# Minibinder variants against an HTH gntR-type domain-containing protein

The target was an HTH gntR-type domain-containing protein from Dactylosporangium.

Target sequence: MLTMAPAKYQDVADELRRRIVTRAFPPGSSLPSEHDIAAAFNCKRDTVRAAIAELVREGLLCTARGRTACVRAPLEKSVVILPAGAEVNARPASRPEADAHGWSPGLPVFEISRPGFPPLVYPAEAYTLTTATD

Starting minibinder: HEEERERRRREAREEIKRLIKNAAKQLKRFFEIIREKVKELAEAEEEERRKILRKIREDLQWVYNFVEQVVKMLRNLLERLAAQ

Co-folded model of the target and the binder:
């Protein structure tokens, strides 16, 4: 920076993005607090919050149960093999099923159904659906 | 406070009962479907037999996955009861 002007949220987002891509912030790690980031960039916390929101929309950060944003880690997904004739519906988890499974409210899930069988429900973030070969 | 905790425990116990009752019902219905396919197998020619066996294997895998999900839900609910 050649000037002392406060950083715009896009400048903050660009630098955080660079640190994520170069692994200065490794996958799965927590970012510094919004306060600490604001201090480091000489900007307001609202500016940092906007930058973080942008990176969440891009899929580079995720919000943890706490307050600190985390760098999204590549997920190893389990595979579910779909039998012929199964239907898949992507939907948010219902409140009762999220409670029973211990999932976050509204977690995206795959609901897999077959005539005559009870449906199966899988978190979309943890499972890949594939058809059987042969 | 204490009344709310009692309500939550009662609700968790009722949900556990509902899950078990529904699982038993679905398993009974499911094994009836497999039984019918086994009867078809006894009457089928070789090519059709292989097709029926593949469908039975798919059905059994579905039952396994269903039971696995029910067990996971029951474990979670039971752990929440123990924590209260």
């Amino acid at each position: 920076m050649l000037t002392m002007a406060p950083a715009k949220y896009q400048d903050v987002a660009d630098e955080l993005r660079r640190r994520i891509v170069t692994r200065a912030f490794p996958p799965g790690s927590s970012l510094p607090s919004e306060h600490d980031i604001a201090a480091a960039f000489n900007c307001k916390r609202d500016t940092v919050r906007a930058a973080i929101a942008e990176l969440v929309r891009e899929g580079l950060l995720c919000t943890a149960r706490g307050r600190t944003a985390c760098v999204r880690a590549p997920l190893e997904k389990s595979v579910v093999i779909l039998p012929a004739g199964a239907e898949v519906n992507a939907r948010p988890a219902s409140r009762p099923e999220a409670d029973a499974h211990g999932w976050s409210p509204g977690l995206p899930v795959f609901e897999i159904s077959r005539p005559g069988f009870p449906p199966l429900v899988y978190p979309a973030e943890a499972y890949t659906l594939t058809t059987a070969t042969d | 406070h204490e009344e709310e905790r009692e309500r939550r425990r009662r609700e968790a116990r009722e949900e556990i009962k509902r899950l078990i009752k529904n699982a038993a019902k679905q398993l009974k219905r499911f094994f009836e479907i497999i039984r019918e396919k086994v009867k078809e197998l006894a009457e089928a020619e070789e090519e059709e037999r292989r097709k029926i066996l593949r469908k039975i294997r798919e059905d059994l895998q579905w039952v396994y996955n269903f039971v696995e999900q029910v067990v996971k839900m029951l474990r979670n609910l039971l752990e929440r009861l123990a924590a209260q």

All structures and binding effects described here came from computation rather than measurement.

## 1. Asn22Thr

Asn22, in the binder's first helix, had no steady contact with the target. Replacing it with threonine left computed binding about the same. Thr22 made no lasting contact either, and the starting design remained the current lead.

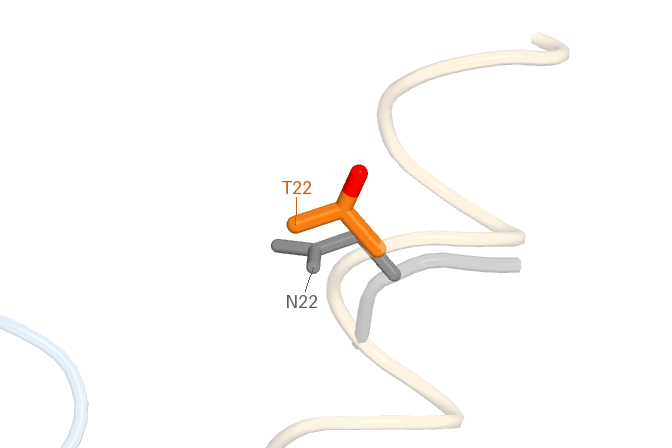
Asn22Thr, with the old side chain gray and the new one orange; target residues, blue in these close-ups, are too distant to be drawn here. Dashes in these pictures mark polar contacts in a single prediction; the text counts only contacts that most of the models share.

## 2. Gln26Asn

The binder's Gln26, also in the first helix, rested against Pro118 in a target loop. With asparagine there, computed binding held level. The shorter amide still reached Pro118, suggesting that the extra length of glutamine was unnecessary. The replacement was not kept.

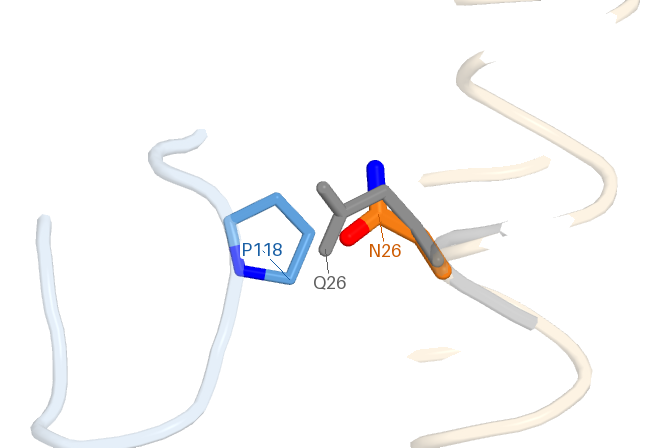
Gln26Asn beside target Pro118.

## 3. Arg29Tyr and Phe66Leu

Arg29 in the binder's first helix lay against target Gly116, while Phe66 in the second helix touched target Pro118 and Leu120. Together, the replacements were predicted to diminish binding, and both were dropped. The variant could not be placed on the target with confidence, so its contacts offered no explanation, and either change could have been responsible.

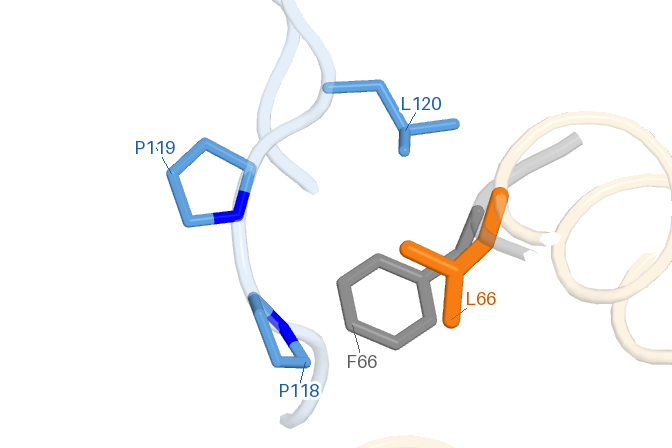
Phe66Leu with target Pro118, Pro119 and Leu120.

## 4. Asn65Ala

Asn65, in the binder's second helix, leaned on Leu120 in a target strand. Computed binding hardly moved when it became alanine. The methyl group still met Leu120, so the amide apparently contributed little. The current lead stayed as it was.

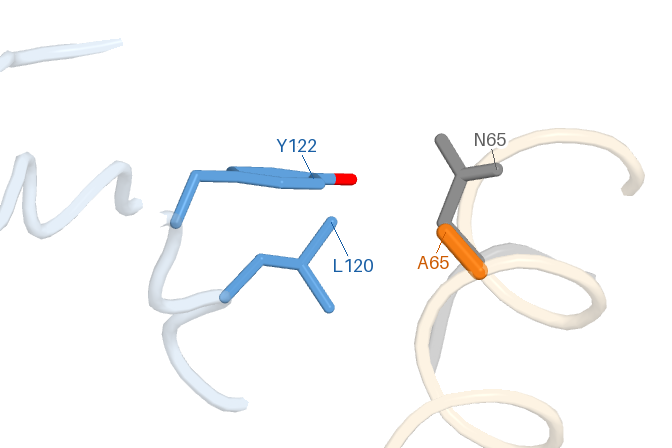
Asn65Ala near target Leu120 and Tyr122.

## 5. Arg80Gln

Near the end of the binder's second helix, Arg80 formed a hydrogen bond to the backbone of Asp99 in a target helix. Glutamine was predicted to bind about as well and was not adopted. It made the same bond, which suggested that a neutral donor could serve here without a positive charge.

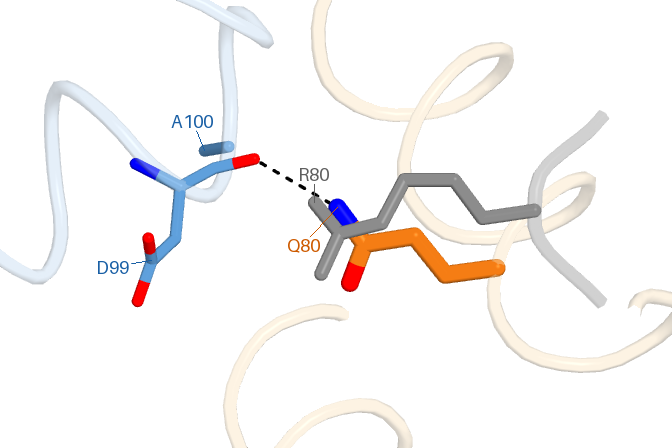
Arg80Gln with target Asp99 and Ala100.

## 6. Glu15Met and Phe66Tyr

Glu15 in the binder's first helix had no consistent target partner, and Phe66 sat against target Pro118 and Leu120. Computed binding went up with this pair of replacements, and the variant became the current lead.

Met15 now reached target Asp99 and Ala100, while Tyr66 preserved the contacts of phenylalanine. The new packing, or the removal of a negative charge near Asp99, may have helped, but the tyrosine's share could not be separated from the methionine's.

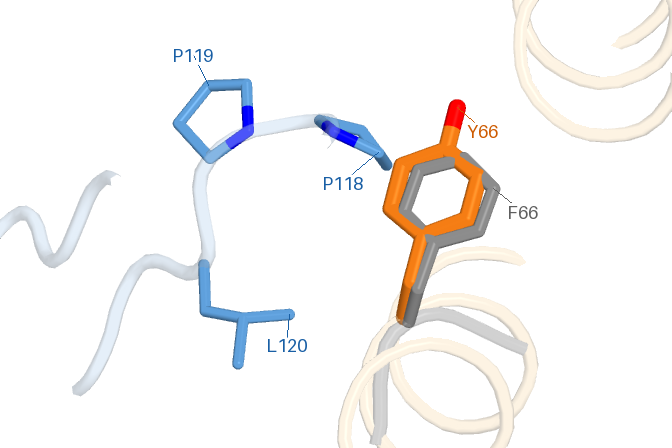
Phe66Tyr with target Pro118, Pro119 and Leu120.

## 7. Phe31Lys

The binder's Phe31 lay in the first helix without any regular target contact. Lysine at this position was predicted to boost binding and joined Met15 and Tyr66 in the current lead.

Lys31 did not engage the target either. Nearby, however, binder Arg29 gained a hydrogen bond to the backbone of target Gly116, and binder Phe30 gained contact with target Pro118. The benefit was presumably indirect, perhaps through a shift in how the helix sat.

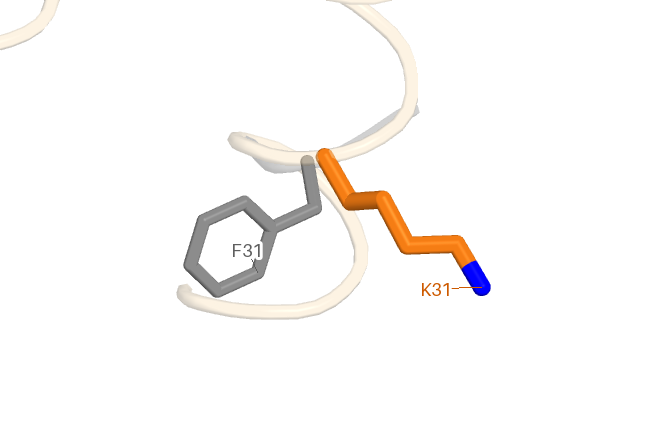
Phe31Lys, with no target residue near enough to be drawn.

## 8. Asn65Pro

This variant put proline in place of binder Asn65, the residue resting on target Leu120. Computed binding went down, and asparagine was retained.

Pro65 still touched Leu120. Binder Glu58 traded its contact with target Pro83 for a backbone hydrogen bond to target Arg114, and binder Arg29 settled against target Gly116. Proline lacks the backbone NH that a helix relies on, so distortion of the second helix was a likely cause.

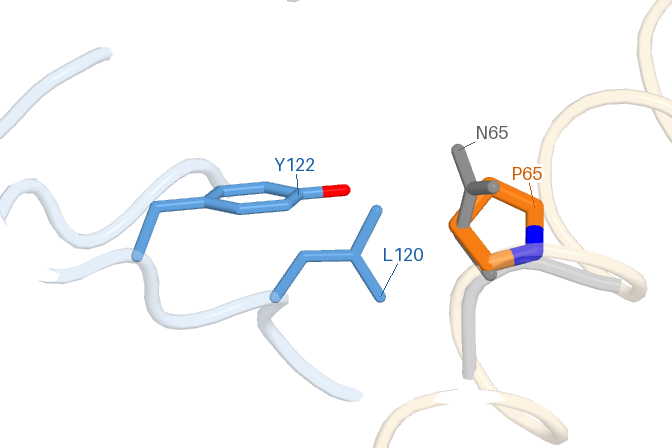
Asn65Pro near target Leu120 and Tyr122.

## 9. Ile33Asp and Glu58Arg

Ile33 in the binder's first helix packed against target Phe117, and Glu58 in the second helix touched target Pro83. The two replacements were predicted to diminish binding and were discarded.

Arg58 still met Pro83, but Asp33 had no stable contact. A short, charged side chain is a poor partner for an aromatic ring, which made the lost Phe117 packing a plausible cause, although the charge reversal at position 58 could also have mattered.

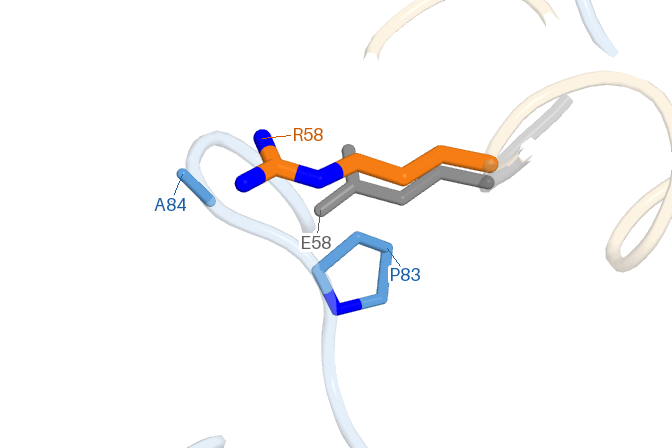
Glu58Arg beside target Pro83 and Ala84.

## 10. Gln26Glu

Binder Gln26, which touched target Pro118, was exchanged for its acidic counterpart. Computed binding was essentially unchanged, as was the current lead. Glu26 kept the Pro118 contact. The hydrogen bond from binder Arg29 to the target's Gly116 backbone disappeared at no evident cost, so it was probably not essential.

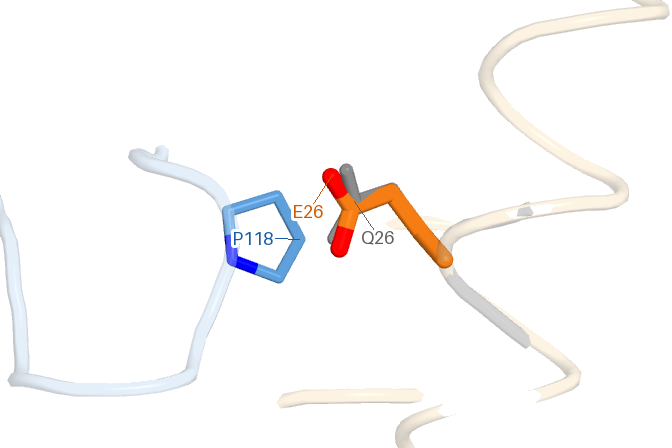
Gln26Glu beside target Pro118.

## 11. Met73Gly

Met73, in the binder's second helix, lay across Ala100 and His101 of the target helix. With glycine in its place, computed binding went down, so methionine stayed.

Gly73 only grazed those two residues. Binder Lys72 gained a hydrogen bond to target Tyr127 and binder Asn76 moved against Ala100, but these did not compensate. Losing the nonpolar side chain probably left the patch poorly covered, and glycine also tends to destabilize helices.

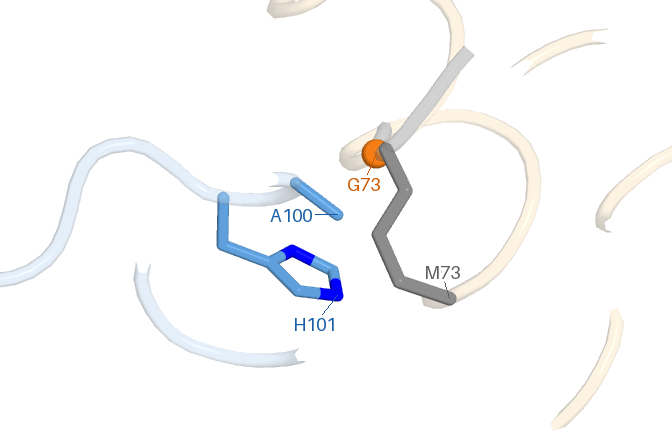
Met73Gly with target Ala100 and His101.

## 12. Lys21Glu and Gln69Asn

Lys21 in the binder's first helix had no steady target contact. Gln69 in the second helix touched target Leu120 and hydrogen-bonded to the backbone of target Val121. Changing both was predicted to diminish binding, and neither replacement was carried forward.

Glu21 remained out of contact, while Asn69 lost both interactions and merely brushed target His101, Val121 and Tyr122. Elsewhere, binder Leu77 left target Ala100, binder Arg29 gained packing against target Gly116, and binder Lys72 bonded to target Tyr127. Asparagine was probably too short to bond to the strand, though an effect of Glu21 could not be excluded.

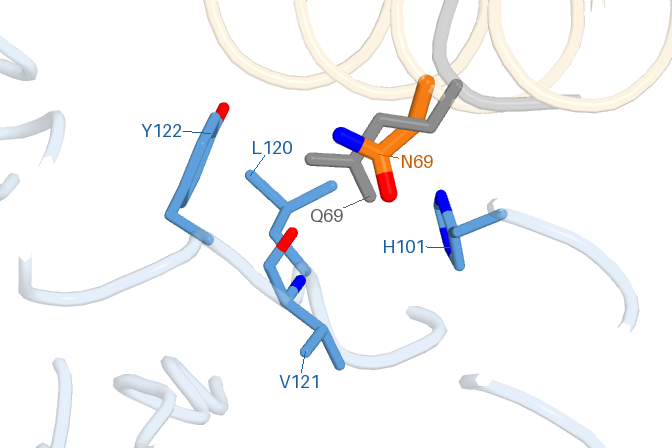
Gln69Asn with target His101, Leu120, Val121 and Tyr122.

## 13. Asn65Ser

Serine was next to replace binder Asn65 against target Leu120. It made no appreciable difference to computed binding and was not kept. Like alanine, it preserved the contact, consistent with a position that accepted small side chains as long as the helix was undisturbed.

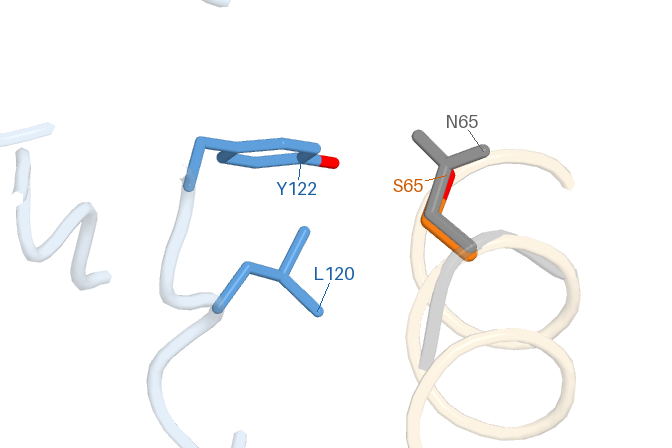
Asn65Ser near target Leu120 and Tyr122.

## 14. Met73Asn

Here binder Met73, covering target Ala100 and His101, became asparagine. Computed binding went down sharply, and the variant was rejected.

Asn73 touched both residues and even added a hydrogen bond to His101, but binder Asn76 lost its packing against His101 and binder Leu77 lost its contact with Ala100. Taken with the glycine result, this suggested a need for nonpolar bulk. Burying a polar amide may have cost more than the new bond repaid.

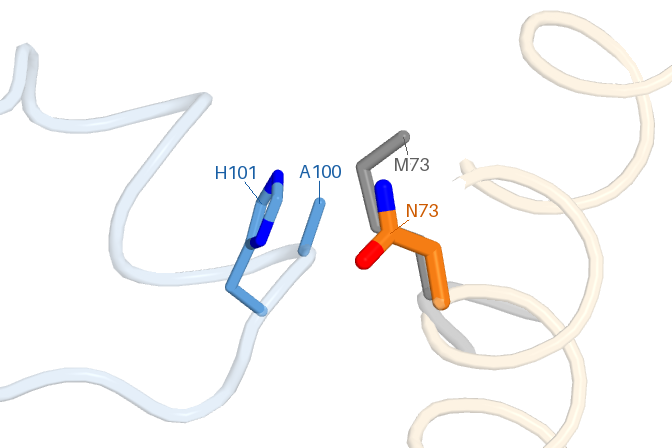
Met73Asn with target Ala100 and His101.

## 15. Phe30Met

Phe30 in the binder's first helix rested on Phe117 and Pro118 of the target loop. Methionine was predicted to boost binding, making this variant the current lead.

Met30 touched the same two residues, and binder Leu77 lost contact with target Ala100, so the contacts alone did not explain the gain. A flexible nonpolar chain may have fitted the loop better than a rigid ring.

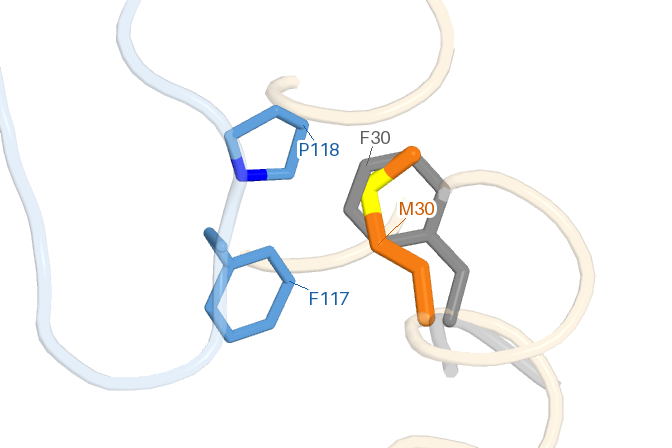
Phe30Met with target Phe117 and Pro118.

## 16. Gln26Asn and Asn65Ala

Two earlier replacements were combined on the current lead, where binder Gln26 touched target Pro118 and binder Asn65 touched target Leu120. Computed binding stayed about level, and the pair was not adopted. Both contacts persisted, and binder Leu77 returned to target Ala100. Neither position seemed to depend on its original side chain.

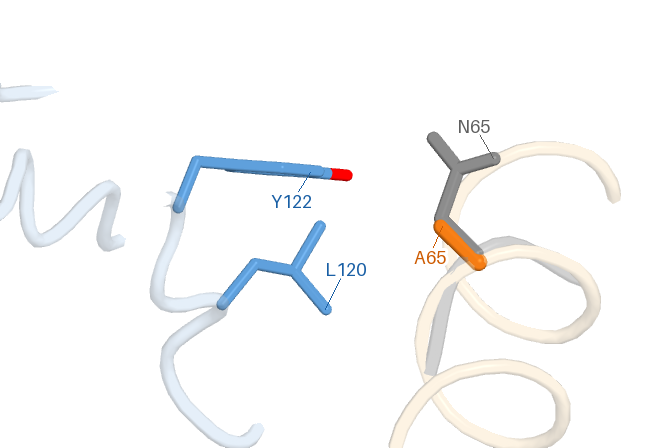
Asn65Ala near target Leu120 and Tyr122.

## 17. Trp62Met

Trp62, in the binder's second helix, contacted target Pro83, Ile112, Ser113, Arg114, Phe117 and Leu120, and hydrogen-bonded to the backbone of target Pro118. Replacing it with methionine was predicted to diminish binding greatly, so tryptophan was retained.

Met62 still reached Pro83, Arg114, Phe117 and Leu120, but lost Ile112, Ser113 and the hydrogen bond. The broad indole ring probably filled this pocket while its NH anchored the loop, a combination methionine could not supply.

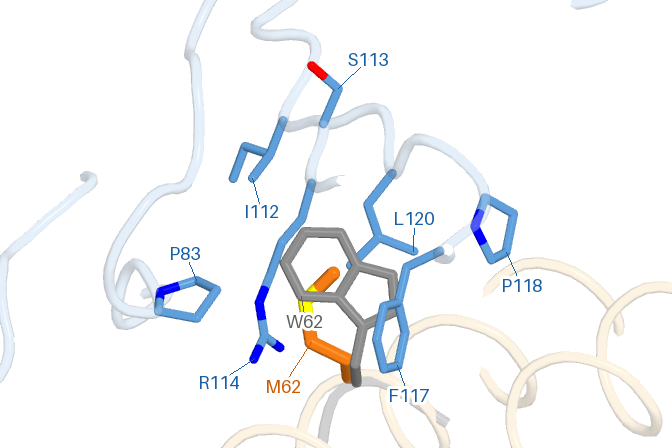
Trp62Met among target Pro83, Ile112, Ser113, Arg114, Phe117, Pro118 and Leu120.

## 18. Gln26Asn

Binder Gln26, still against target Pro118, was shortened to asparagine on its own, now with Met30 present. Once more, computed binding showed little change, and the current lead stood. Asn26 kept the Pro118 contact, while binder Arg29 lost its hydrogen bond to target Gly116, again without apparent penalty.

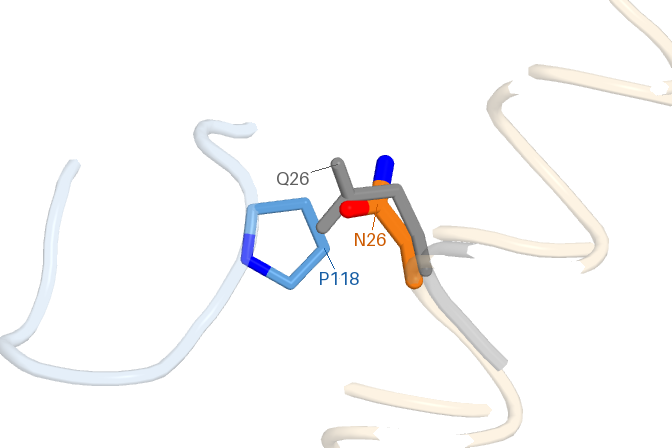
Gln26Asn beside target Pro118.

## Resulting design

The best design overall came from variant 15 and carried Glu15Met, Phe30Met, Phe31Lys and Phe66Tyr. Its computed binding was far above that of the starting design, and its interface was modelled with confidence.

Final minibinder: HEEERERRRREAREMIKRLIKNAAKQLKRMKEIIREKVKELAEAEEEERRKILRKIREDLQWVYNYVEQVVKMLRNLLERLAAQ

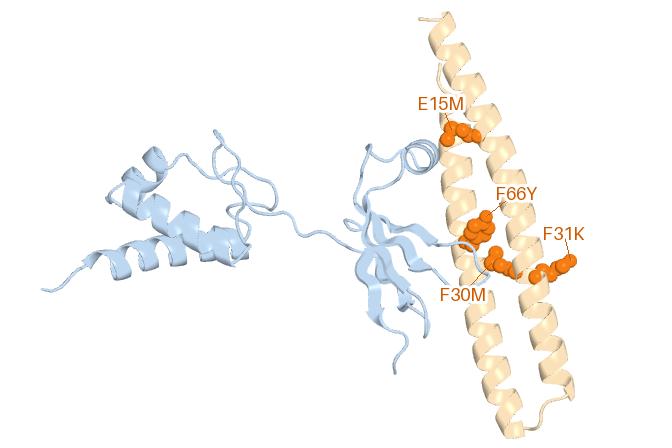
The whole final complex, with the target pale blue, the binder pale orange and the side chains that differ from the start as orange spheres.

## What the predictions favored

The clearest preferences were for tryptophan at binder position 62, filling the pocket between target Pro83 and the Ile112 to Leu120 segment, and for a long nonpolar residue such as methionine at 73, over target Ala100 and His101. Methionine was preferred to phenylalanine at binder position 30, against target Phe117 and Pro118, and lysine to phenylalanine at 31, outside the direct contacts.

Paired replacements gave less certain support to binder Met15 near target Ala100, an aromatic ring at 66 over target Pro118 and Leu120, a nonpolar residue at 33 against target Phe117, and glutamine at 69 to reach the target's Val121 backbone. The salt bridge from binder Asp59 to target Arg114 and the bonds from binder Asn76 to the target's Asp99 and Ala100 backbone were present in both the starting and final models, but those positions were never varied.

Binder positions 22, 26, 65 and 80 tolerated modest changes. The predictions argued against proline at 65, methionine in place of Trp62, and glycine or a short polar residue at 73, even one that added a hydrogen bond.